User: The target is a flavodoxin from Halanaerobiaceae: MKNLVLYYSLNGNTDFVAKKLAEKLDADIVMLEPIKGYPKGFVKYIIGGFQSLFKIKVAIQPIEVNLADYDQIVIGSPVWASSMTPPIRSLLTDNQIEGKNVVLFCTYQGQAGKVFDHIEELIGKNNIIDRLEFKNPLKKRETTIKNIENWTVNTTG

The starting minibinder is: ESESSGESSGDKEYALAIFIEGAKIASKYLPPDEKKQMKENMAKNFNPEKPEIFVSFLIDVLFDKDFDDFD

Folding the sequences together gives this model.
């Protein structure tokens, strides 16, 4: 089984989880990069929130891997305005992800909202084998690591 | 799913004012294609049975006291 972790992270919470999941799965790992980064400070939350609330795509850097090479894909997003971030939306809208085993994860402060529902609307009928929620993972590093270590996923195709 | 509070139209009016100020800020930073997407998607994604949903999402984002957890 060949695993890939695809994710976006602004402040490091999702990056931390993605790296731990990739270590556990012996997976390749790719962080999405928007072509235009978000501004610093308070304004980034307003812009990112409105983009996510209104389901806006943003331009992202090309992905340097071929998705067809992977049997299982882990897709990770912070929760912004109850949904996925714009870089993740661009990935899923602009790429055909079909016939894969898919693990979803999200990071959030308050609640996961509709993030998994919205992602699943975009990736069609893939085999969604698990959905993982990580509340405040950098503030709960030890708990997050323990939960990932105890996580058992079907790794056979 | 959560129960809504007993707060009434006054809270919605304040939340709407915050939403409008946020939209003004966002519109200054969005390139033309993203503003076009925003306008189109606002029209398509409006839920007439739950008009306060747009406001509650922004409240959660803007009044989250720990903005560093937005990611």
């Amino acid at each position: 089984m060949k695993n890939l972790v695809l994710y976006y992270s602004l402040n490091g919470n999702t990056d931390f989880v993605a790296k731990k999941l990739a270590e556990k799965l012996d997976a390749d790992i790719v962080m999405l990069e928007p072509i235009k980064g978000y501004p610093k400070g308070f304004v980034k939350y307003i812009i990112g929130g409105f983009q996510s609330l209104f389901k806006i795509k943003v331009a992202i850097q090309p992905i340097e891997v071929n998705l067809a090479d992977y049997d299982q894909i882990v897709i990770g997003s912070p929760v912004w305005a109850s949904s996925m971030t714009p870089p993740i939306r661009s990935l899923l809208t602009d790429n055909q992800i079909e016939g894969k085993n898919v693990v979803l994860f999200c990071t959030y402060q308050g609640q996961a909202g509709k993030v998994f529902d919205h992602i699943e609307e975009l990736i069609g009928k893939n085999n969604i084998i698990d959905r993982l929620e990580f509340k405040n993972p950098l503030k709960k590093r030890e708990t997050t690591i323990k939960n990932i270590e105890n996580w058992t996923v079907n790794t056979t195709g | 799913e959560s129960e809504s509070s007993g707060e009434s139209s006054g809270d919605k009016e304040y939340a709407l004012a915050i939403f409008i100020e946020g939209a003004k800020i966002a519109s200054k930073y969005l390139p033309p294609d993203e503003k076009k997407q925003m306008k189109e998607n606002m029209a398509k994604n409006f839920n007439p049975e739950k008009p306060e949903i747009f406001v509650s999402f922004l409240i959660d984002v803007l009044f989250d006291k720990d903005f560093d957890d937005f990611d």

What is the site like?

Advisor: One part is a largely hydrophobic helical stretch of the target, including F42, Y45, I46, F50, L53 and F54. Nearby lie the mostly polar segment from S9 to T14 and loops bearing W80, A81 and Q109. All structures and binding outcomes here are computed predictions, not assay measurements. The starting binder has no reliable placement on the target.

User: What happens if the binder takes G to D at position 22, E to R at 40 and V to I at 61?

Advisor: Predicted binding is weaker than for the start. Each helix carries one change, but neither design docks convincingly, so contacts cannot explain the difference.

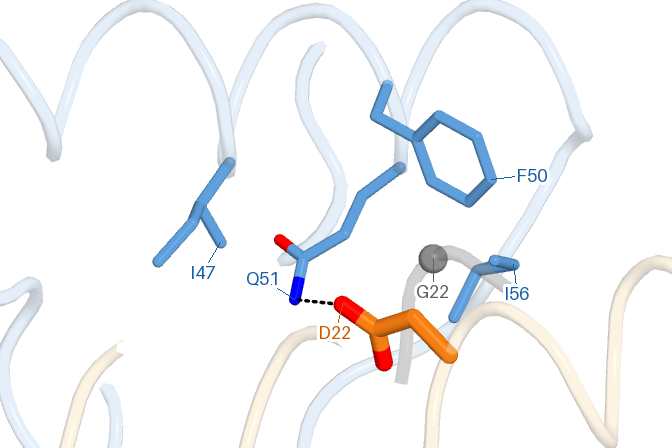
G to D at position 22 near target I47, F50 and Q51, with the old side chain overlaid in gray, the new in orange and the target in blue. Throughout, dashed lines are the polar contacts of just the one model drawn; only those that persist from model to model count as bonds in the text.

User: And M to W at position 38, D to Q at 60 and F to N at 67?

Advisor: The calculation disfavors this design. The second helix gains bulk, the third loses a charge and the tail loses a ring, with the placement still uncertain.

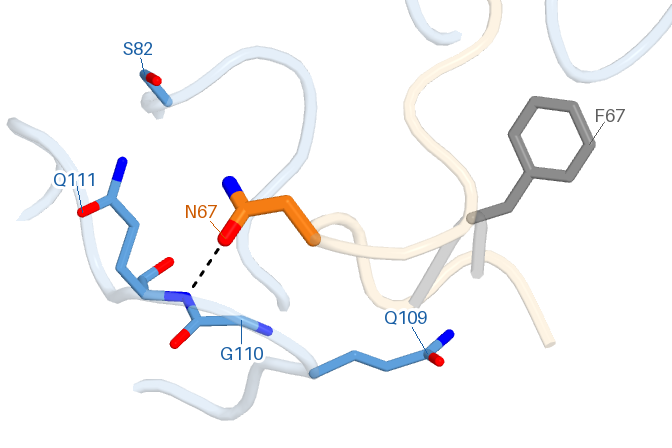
F to N at position 67, near target S82, Q109 and G110.

User: What about just G to D at position 22 and V to I at 61?

Advisor: Predicted affinity is lower, again without a dependable pose. The pair does poorly even without the change at 40.

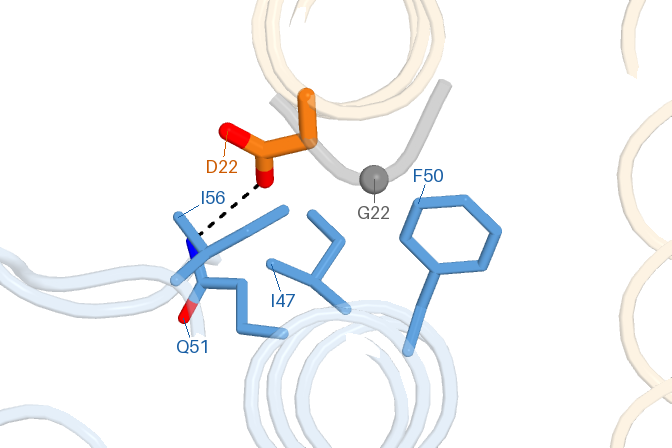
G to D at position 22, near target I47, F50 and I56.

User: How about M to D at position 38, F to L at 54 and F to M at 67?

Advisor: The predicted effect is negative. The binder gives up two aromatic rings and puts a charge in its second helix, but there is no trustworthy interface to interpret.

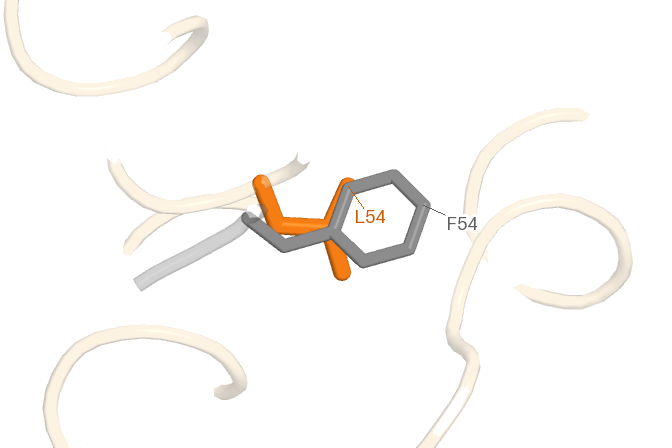
F to L at position 54, with no target residue close enough to draw.

User: And F to S at position 19, Q to M at 37 and D to E at 60?

Advisor: Binding is predicted to be weaker. These changes, one per helix, leave the docking unresolved, so the start remains the current lead.

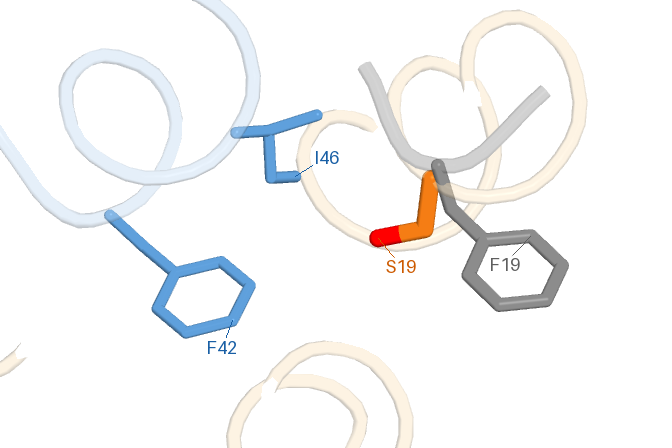
F to S at position 19, near target F42 and I46.

User: What of S to N at position 8, L to M at 30 and K to S at 50?

Advisor: Predicted binding is far stronger, and this design becomes the current lead. A credible pose appears, with binder M30, in the loop after the first helix, resting against target Q51. Binder S50, in the third helix, grazes target L53 and F54, while binder N8 makes no consistent contact. Small serine may suit that hydrophobic patch better than long, charged lysine, though no change is isolated.

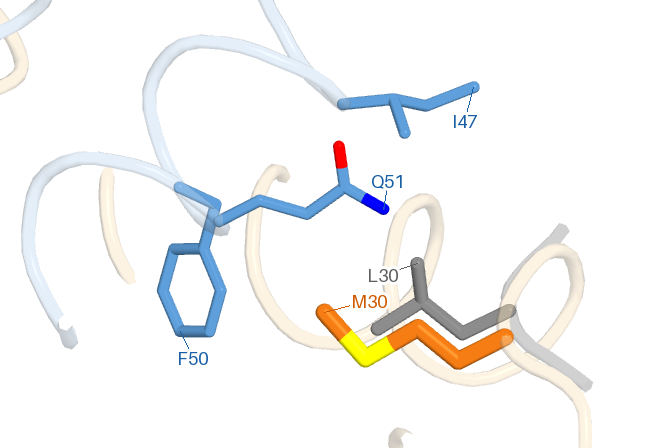
L to M at position 30, beside target I47, F50 and Q51.

User: From there, N to W at position 45, I to L at 53 and D to W at 60?

Advisor: Predicted affinity is much lower, and the pose dissolves. In the current lead, binder I53 sits against target L53 and A81. Binder N45 only brushes target F54 and K55, as binder D60 does target Q109 and G110. Tryptophans may be too bulky at these edges, or leucine may fit less well.

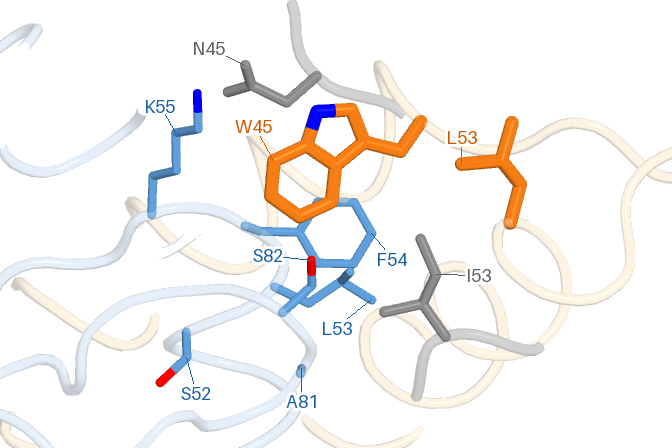
N to W at position 45 and I to L at 53, overlaid on the earlier pose near target L53, F54, K55 and A81.

User: What about A to Y at position 23 and D to G at 68?

Advisor: The calculation favors this design, making it the current lead. In the first helix, binder Y23 keeps alanine's contact with target F50 but offers a larger, aromatic surface. In the tail, D68 has no lasting contact, whereas G68 hydrogen-bonds through its backbone to target N11, perhaps helped by glycine's flexibility. Either change could be responsible. Binder Y29, M30 and S50 also gain packing on target V43, I56 and L53 respectively, while binder F46 leaves target F54.

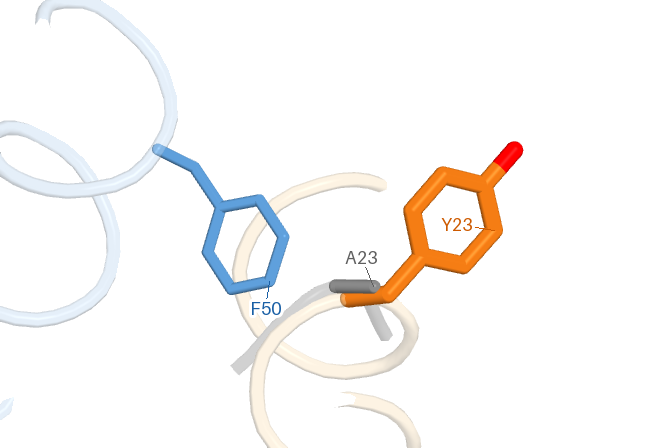
A to Y at position 23, beside target F50.

User: And D to T at position 60, V to T at 61 and L to R at 62?

Advisor: Predicted binding is weaker. Binder T60 gains packing on target Q109 and T61 keeps valine's contacts with target F42 and Y45, but R62 only skims the F42 ring that leucine covers. Polar side chains probably suit these aromatics less well. The tail also loses backbone hydrogen bonds to target N11 and N13.

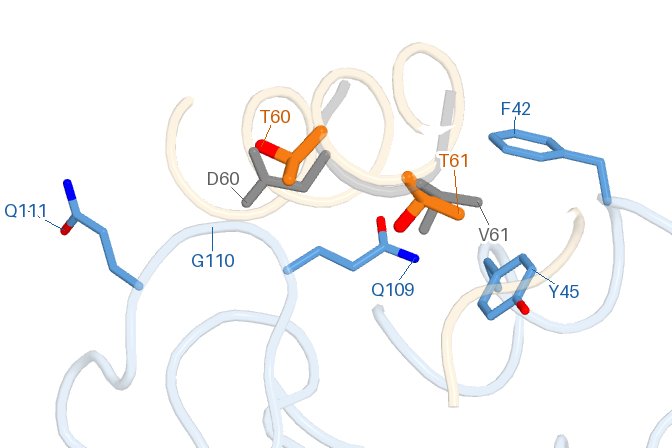
V to T at position 61 and D to T at 60, near target F42, Y45 and Q109.

User: How about S to V at position 4 and G to D at 22?

Advisor: The predicted effect is strongly negative, and no reliable pose remains. In the current lead, binder S4 has no regular partner, while G22 lightly touches target I46 and F50. A carboxylate plausibly clashes with that greasy surface. This fits the earlier designs carrying D22, although it never appears alone.

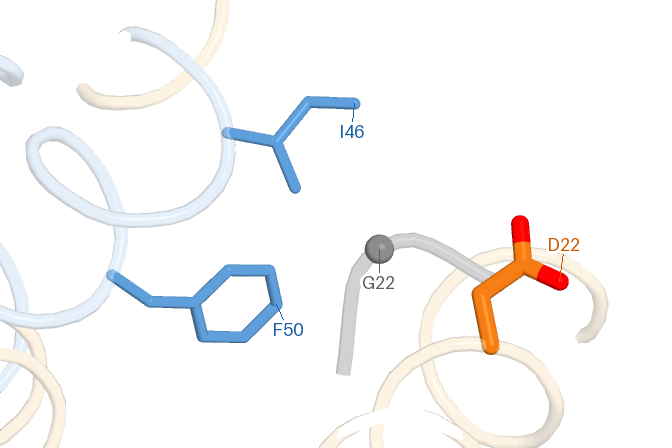
G to D at position 22, overlaid on the earlier pose near target I46 and F50.

User: What about M to V at position 42, F to Y at 57 and L to I at 58?

Advisor: This design is heavily disfavored by the calculation. Binder V42 still meets target F54. However, binder F57 lies against target Y45, G49, W80 and A81, and tyrosine keeps only A81. At binder position 58, contacts move from target F42, Y45 and I46 to F50 and L53. The third helix's fit seems sensitive even to an added hydroxyl or altered branching.

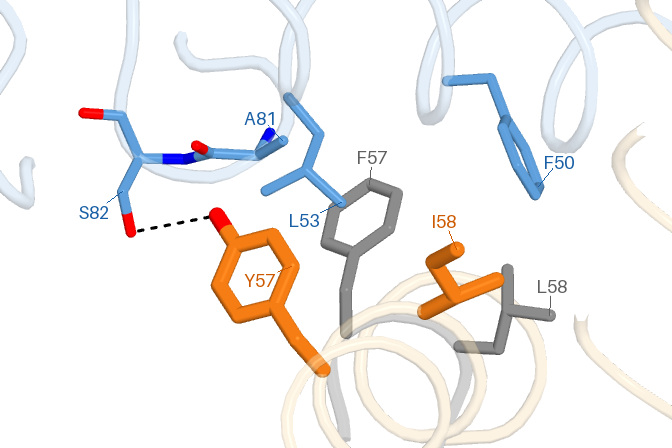
F to Y at position 57 and L to I at 58, near target F50, L53 and A81.

User: And S to F at position 2, S to K at 50 and D to N at 64?

Advisor: Predicted affinity is far lower, and the binder shifts. Its position 2 stays unengaged, K50 loses serine's contact with target L53, and neutral N64 loses the salt bridge to target K139. Both losses may matter, and new hydrogen bonds from binder Y29 to the target backbone do not compensate.

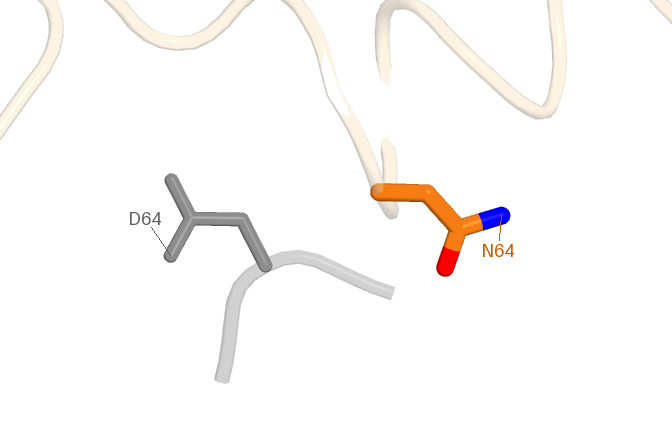
D to N at position 64, with no target residue within drawing range.

User: What of I to T at position 25, F to R at 54 and L to K at 62?

Advisor: Binding is predicted to be much weaker, with a displaced pose. Binder T25 still touches target I46, but R54 abandons phenylalanine's contacts with target I46, G49 and F50, and K62 leaves target F42. Charged side chains are probably poor replacements on this nonpolar face.

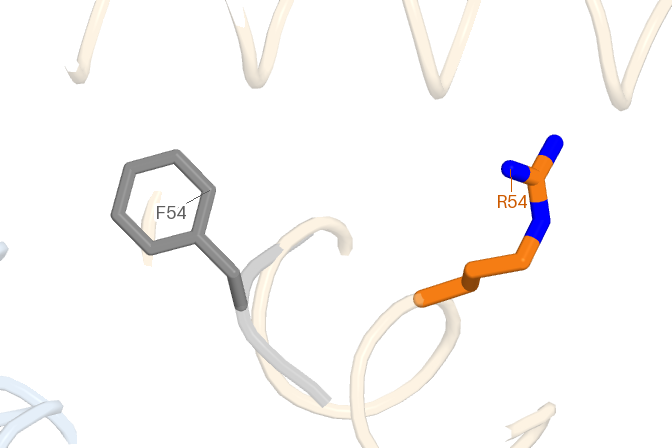
F to R at position 54, with no target residue near enough to show.

User: How about F to I at position 57, D to E at 60 and L to R at 62?

Advisor: The calculation strongly disfavors it, and the pose moves. Binder I57 retains only target A81, E60 loses a faint contact with target G110, and R62 still reaches target F42. Isoleucine probably cannot span the surface that phenylalanine covers.

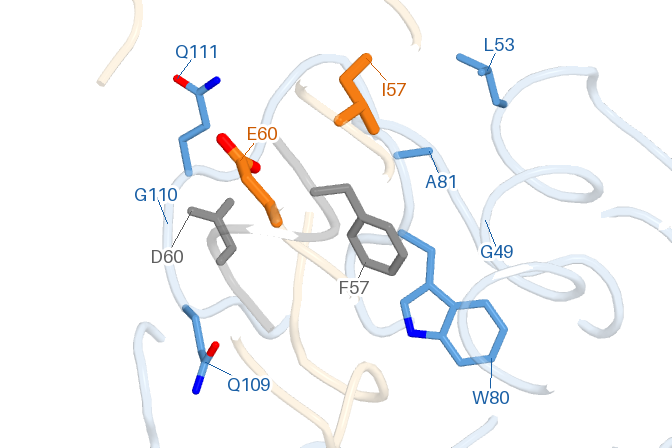
F to I at position 57 and D to E at 60, near target W80, A81 and G110.

User: And M to V at position 42, D to N at 60 and D to A at 69?

Advisor: Predicted binding is far weaker, and the binder repositions. Its V42 stays on target F54, N60 loses the light touch on target G110, and A69 trades a backbone hydrogen bond with target N13 for packing on target Y45. Alanine has the same backbone groups, so that loss probably reflects the tail moving.

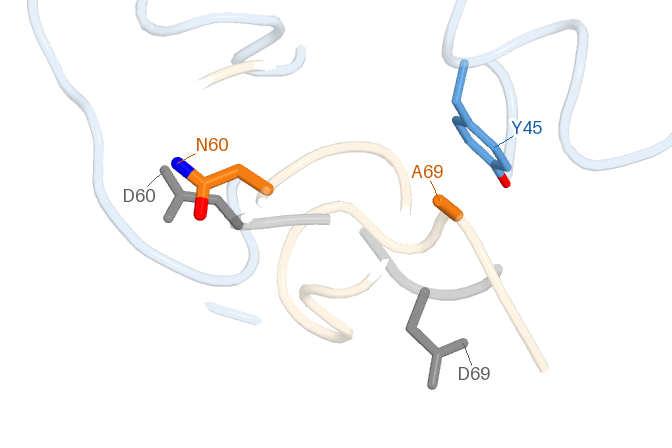
D to A at position 69 and D to N at 60, with target Y45.

User: What about Q to M at position 37, F to K at 57 and D to I at 71?

Advisor: Predicted affinity is much lower, with no credible pose. In the current lead, binder Q37 hydrogen-bonds to the backbone of target K57. Binder D71 bonds to target S9 and T14 and the backbone of L10, N11 and G12. Hydrophobic replacements cannot make such side-chain bonds, and lysine at binder position 57 puts charge where a ring packs. Any of these could contribute.

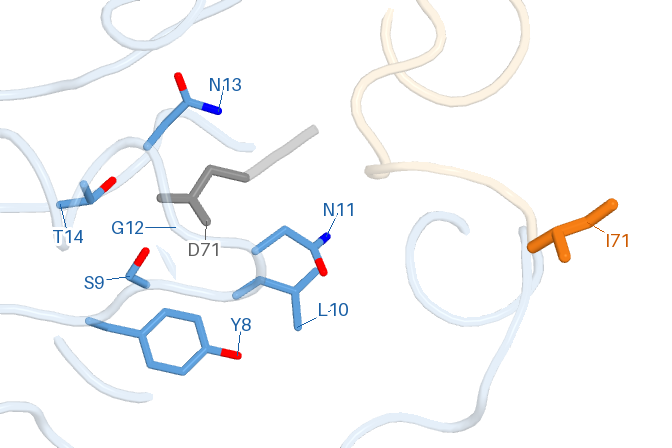
D to I at position 71, overlaid on the earlier pose near target S9 through T14.

User: Which design is best overall?

Advisor: It combines S to N at position 8, A to Y at 23, L to M at 30, K to S at 50 and D to G at 68. Its modelled interface is confident and its predicted binding far stronger than the start's: ESESSGENSGDKEYALAIFIEGYKIASKYMPPDEKKQMKENMAKNFNPESPEIFVSFLIDVLFDKDFGDFD

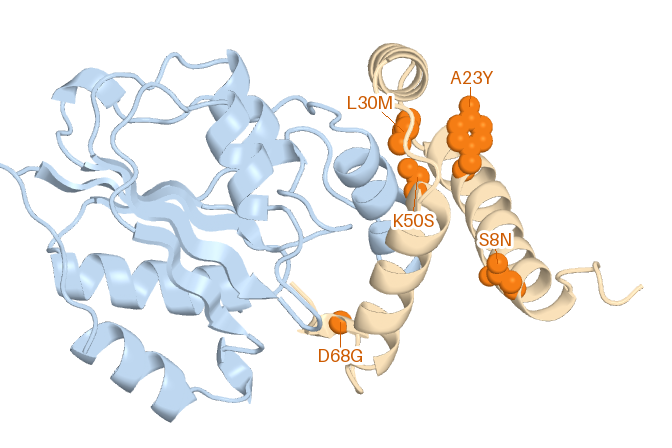
The final complex, with the target pale blue, the binder pale orange and the changed side chains as orange spheres.

User: What does this target want from a binder?

Advisor: The predictions favor broad hydrophobic cover of the target's helical face, though grouped changes leave individual contributions uncertain. Binder F54, F57, L58, V61 and L62 supply rings and aliphatic side chains along target F42 to F50, with binder I53 on target L53 and A81. Binder F19 and Y23 meet target F50, and binder M30 reaches target Q51 and I56.

Around that core, the favored binder has small residues at 22 and 50, hydrogen-bonding Q37, acidic D64 facing target K139, and a tail with G68 and D69 that ends in D71 against target S9 to T14. The calculations argue against charge at binder positions 22, 50, 54, 57 and 62, reshaping F57 or L58, and removing the tail's acidic side chains.